Designing a minibinder against a squalene cyclase N-terminal domain-containing protein

The target was a bacterial squalene cyclase N-terminal domain-containing protein.

Target sequence: MSPCTTHQLIGVKFIQERQCDTLVAANELEVALLEDIERQLTIDPRMGDVYIQRAMMLMISGAYDTIKPVWIQRILDQQLADGSWTNFDPLFPVGGDRFFGFSYFFLDIREPKANFHTTAQAIYLMALSVASYSDMRQN

Starting binder sequence: MDDWNDDLFKRMRKALAKFFVVPFPDDDDSEDFEKLFSALSDGDEEEIEEIVELAGRLVRGAL

Every structure and outcome here was computed, and none was confirmed by experiment.

The first design carried L8E/L16F in the binder's first helix, where L8 had rested on target P69 and I72, and L16 on target I123, M126 and A127. It ranked far worse than the start, and no reliable binding arrangement emerged. A charge on a nonpolar patch or a ring crowded against a helix could each have been responsible.

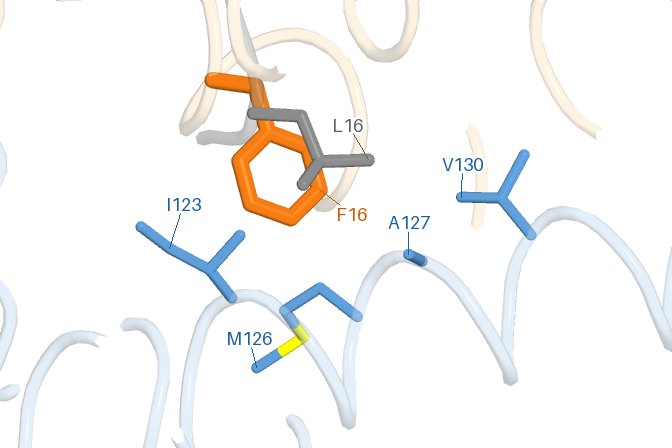
L16F is shown with the old side chain in gray, the new one in orange, and target I123, M126, A127 and V130 in blue. Only one of the repeated predictions is pictured each time, with dashes for its possible hydrogen bonds; some don't hold up in repeat predictions, and the text doesn't count them.

G56K/V59Y altered the binder's third helix, where G56 had grazed target Y124 and V59 had met target M56, A120 and Y124. The pair ranked better and became the best design so far. Both new side chains lay against target Y124, and the tyrosine also reached target M56 and Q121, while binder L58 picked up target A120. Fuller coverage of this surface probably helped, though neither substitution was tested alone.

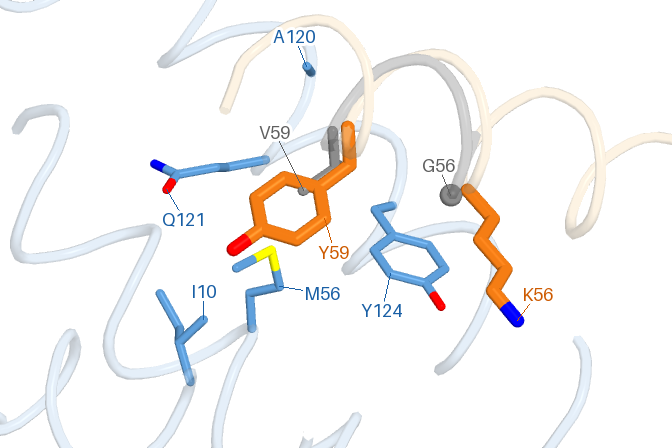
G56K/V59Y is shown with target I10, M56, A120, Q121 and Y124.

K18Y replaced a first-helix lysine that had touched target Q79, A81 and G83 and hydrogen-bonded to the backbone of target L80. This design ranked better and was carried forward. The tyrosine bonded instead to the backbone of target A81 and lay against A81 and G83. A flat ring may have suited a loop whose small residues leave the backbone accessible.

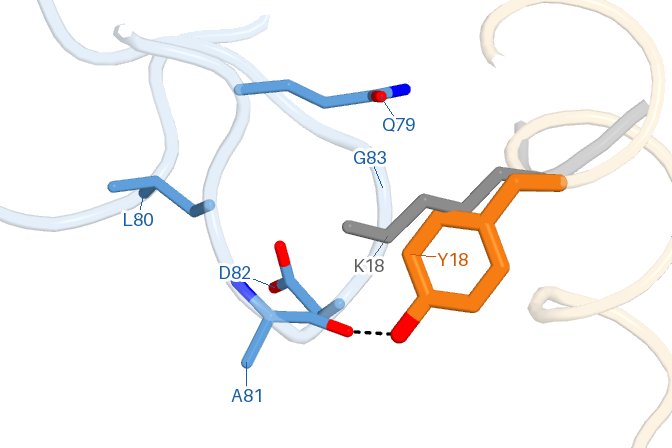
K18Y is shown beside target Q79 through G83.

In L8F/A62T, the leucine had contacted target P69 and I72, and the alanine, at the end of the third helix, target F116 and H117. The ranking hardly moved, and neither substitution was kept. Phenylalanine added target Q73 and L76, threonine kept alanine's partners, and binder M1 shifted away from target Y64, D65 and S132. Gains and losses may have cancelled.

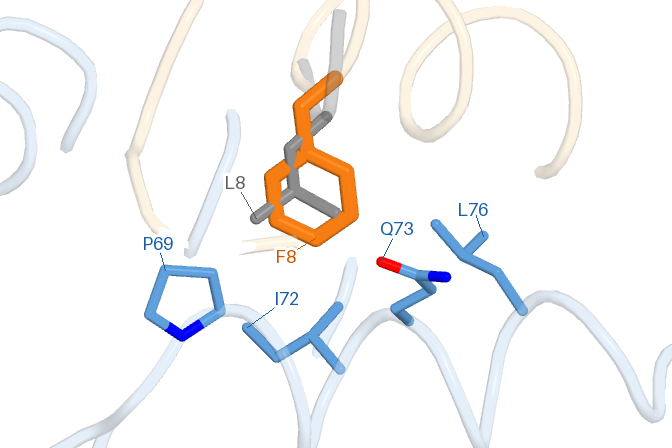
L8F is shown with target P69, I72, Q73 and L76.

M1F/Y18Q changed the binder's terminal methionine, which had lain against target Y64, S132, Y133 and M136, and its tyrosine on target A81 and G83. The result ranked far worse than the best design so far. Phenylalanine retained methionine's partners, while glutamine bonded to the backbone of target L80 and A81 but no longer packed against A81. Losing the ring at position 18 was a plausible cost, although M1F could have contributed.

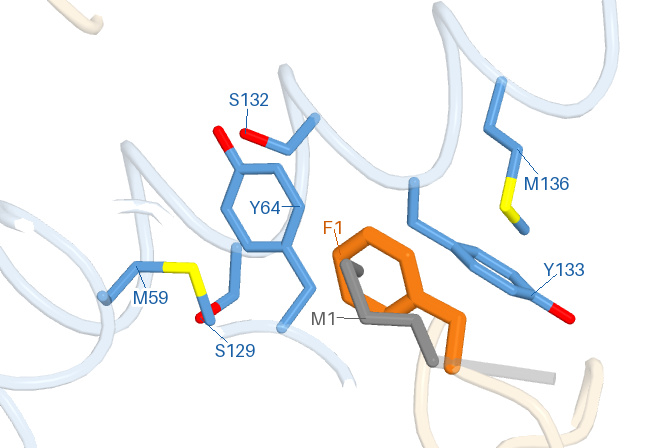
M1F is shown among target M59, Y64, S129, S132, Y133 and M136.

L8P/L16F returned to the leucines facing target P69 and I72 and target I123, M126, A127 and V130, respectively. It ranked far worse, with no dependable placement on the target. Proline may have disrupted the first helix, but L16F had now appeared in two such results, suggesting limited room at that position.

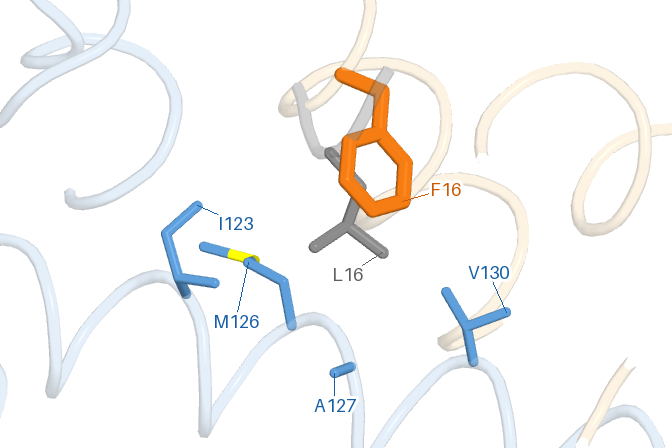
L16F, laid onto the earlier design's pose, is shown with target I123, M126, A127 and V130.

F19H/A62M replaced a first-helix phenylalanine on target T119 and I123 and the alanine on target F116 and H117. This combination also ranked far worse. Histidine bonded to the backbone of target G83 but lost T119, and methionine additionally reached target A120. A polar ring may have been a poor exchange for nonpolar packing, or methionine may have been too large.

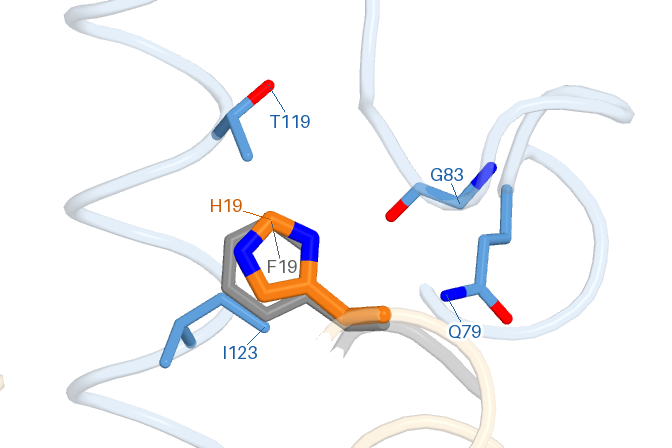
F19H is shown with target Q79, G83, T119 and I123.

L8W/Y59I exchanged the leucine on target P69 and I72 and the tyrosine on target M56, Q121 and Y124. The design ranked far worse, and its position on the target was too uncertain to assign contacts. Tryptophan's bulk and the removal of the tyrosine ring were both possible causes.

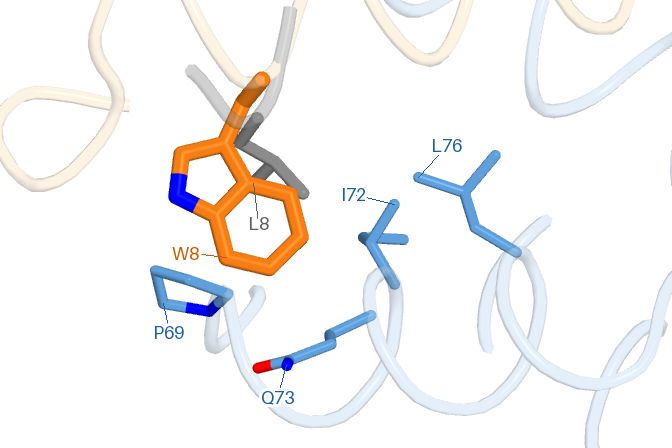
L8W is shown with target P69, I72, Q73 and L76.

A62F changed only the alanine beside target F116 and H117. It ranked worse, even though the ring kept both partners and added target A120. The contacts alone did not explain this, but together with the methionine design it suggested that large side chains fitted poorly here.

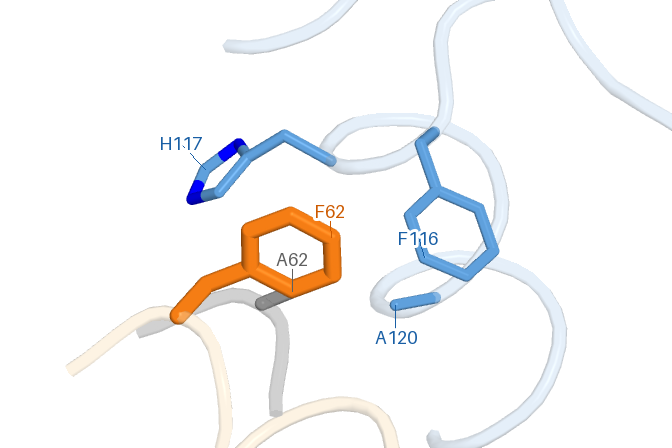
A62F is shown with target F116, H117 and A120.

Y18A trimmed the tyrosine that had covered target A81 and G83 and bonded to the A81 backbone. A worse ranking followed. Alanine only brushed the loop, and binder W4 lost its hydrogen bond to the backbone of target I67. This single substitution supported a contribution from the tyrosine's ring, its hydroxyl or both.

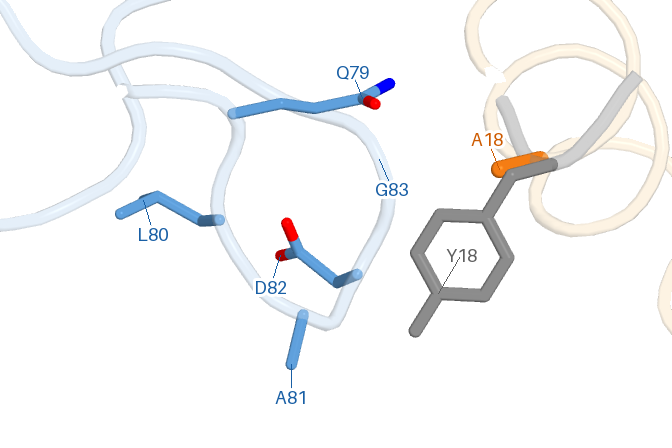
Y18A is shown beside target Q79 through G83.

Y18W/D42W replaced the same loop-facing tyrosine and a second-helix aspartate that had no lasting contact with the target. Together they ranked far worse. Binder W18 kept a bond to the backbone of target A81 but packed only against G83, while binder W42 stayed out of the interface. The larger ring may have fitted the loop less well, though an effect of D42W on the binder's fold could not be excluded.

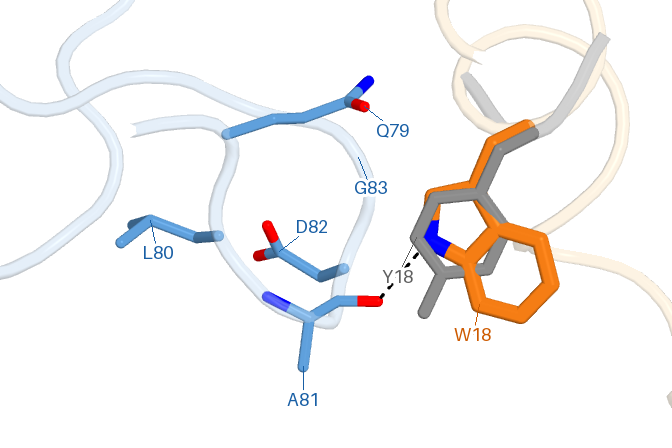
Y18W is shown beside target Q79 through G83.

L8K/A62V revisited the leucine on target P69 and I72 and the alanine on target F116 and H117. It ranked about level with the best design so far and was not retained. Lysine traded target I72 for Q73, valine traded target F116 for A120, and the binder's N-terminus rearranged. Position 8 thus seemed not to require a strictly hydrophobic residue, perhaps because lysine's hydrocarbon stem could supply some packing.

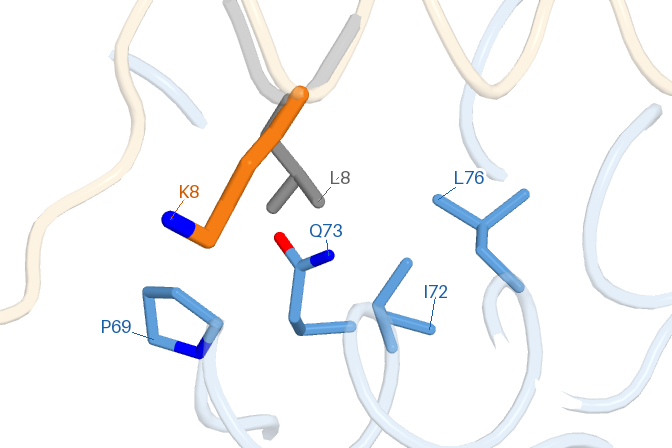
L8K is shown with target P69, I72, Q73 and L76.

D42E/A55M combined a change at the noncontacting aspartate with one at a third-helix alanine on target I123 and Y124. The pair ranked worse. Glutamate made no steady contact and methionine added target A120. The preceding part of the third helix gained contacts, but binder L58 and A62 lost target F116, and binder Y59 lost target Q121. Methionine may have levered the end of the helix away.

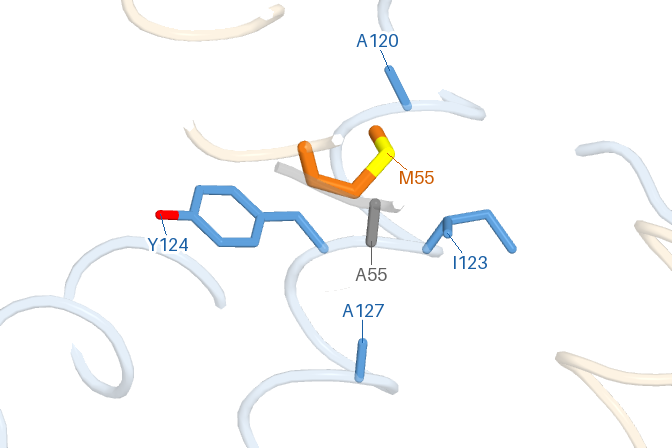
A55M is shown with target A120, I123, Y124 and A127.

R11V/P23K altered the first helix, where arginine had touched target L76 and formed a salt bridge with target D77, and proline had lacked a steady partner. This ranked better, and both substitutions were kept. Valine preserved the contact with target L76 without the bridge, while lysine formed a new one with target D82. That pairing, or relief from proline's backbone constraints, may have helped, but the substitutions were not separated.

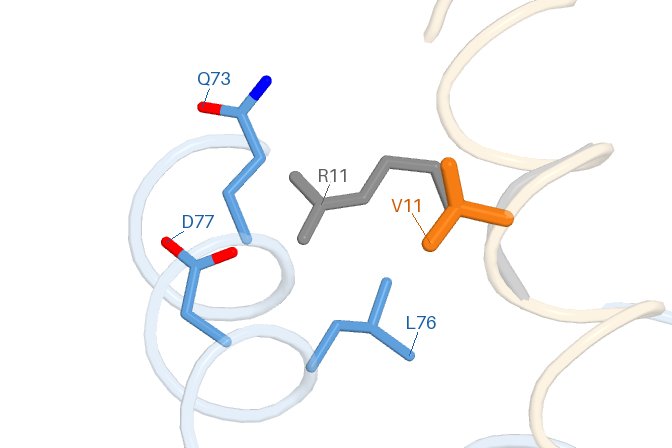
R11V is shown with target Q73, L76 and D77.

D3Y/R60P replaced a loop aspartate against target P69 and a third-helix arginine paired with target E17. The design ranked far worse and gave no trustworthy model of the complex. Proline would remove the salt bridge and could distort the helix next to binder Y59, although D3Y may have shared the blame.

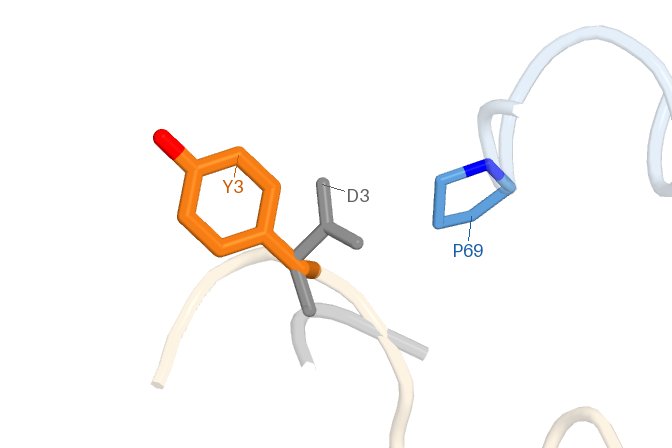
D3Y is shown with target P69.

D2S/K23Y changed a loop aspartate near the like-charged target D65 and the lysine paired with target D82. It ranked better and was adopted. Serine only skimmed target D65, and tyrosine hydrogen-bonded to target D82. Removing a repulsion while keeping a polar contact was a likely benefit, with each substitution's share unknown.

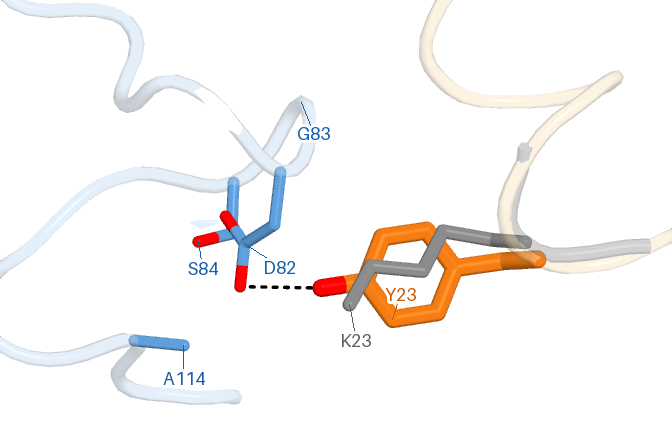
K23Y is shown with target D82, G83, S84 and A114.

That design was the best overall. It carried D2S/R11V/K18Y/P23Y/G56K/V59Y, ranked far better than the start and had a confidently predicted interface.

Final binder sequence: MSDWNDDLFKVMRKALAYFFVVYFPDDDDSEDFEKLFSALSDGDEEEIEEIVELAKRLYRGAL

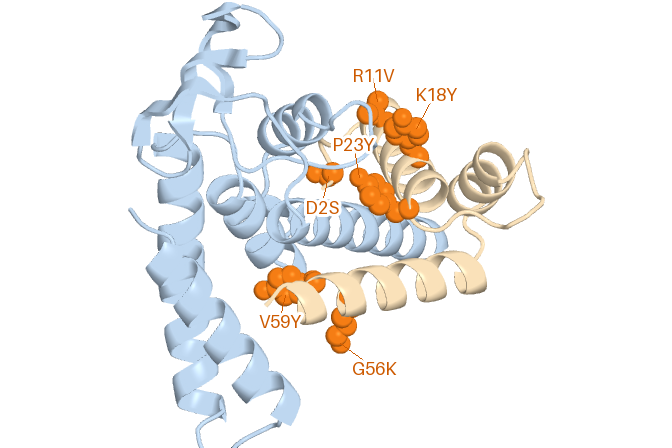
The final complex is shown with the target in pale blue, the binder in pale orange and the side chains that differ from the start as orange spheres.

The predictions favored a binder with two helices and an N-terminal loop presenting a largely nonpolar face. Binder M1, W4, F9, M12, L16, F19 and F20 covered a target surface including Y64, I72, L76, I123, M126 and Y133, though none was varied alone. On the third helix, the favored arrangement placed K56 and Y59 against target Y124, with small side chains at positions 55 and 62. At the target's Q79 to G83 loop, tyrosine was the preferred residue at binder position 18, accompanied by a hydrogen-bond donor at 23 for target D82. The best design also had valine at 11 and a neutral residue at 2, near target D65.

The predictions argued against bulk at binder position 62 and trimming the tyrosine at 18. Less certainly, because the substitutions came in pairs, they disfavored methionine at 55, phenylalanine at 16, histidine at 19 and proline within the contacting helices.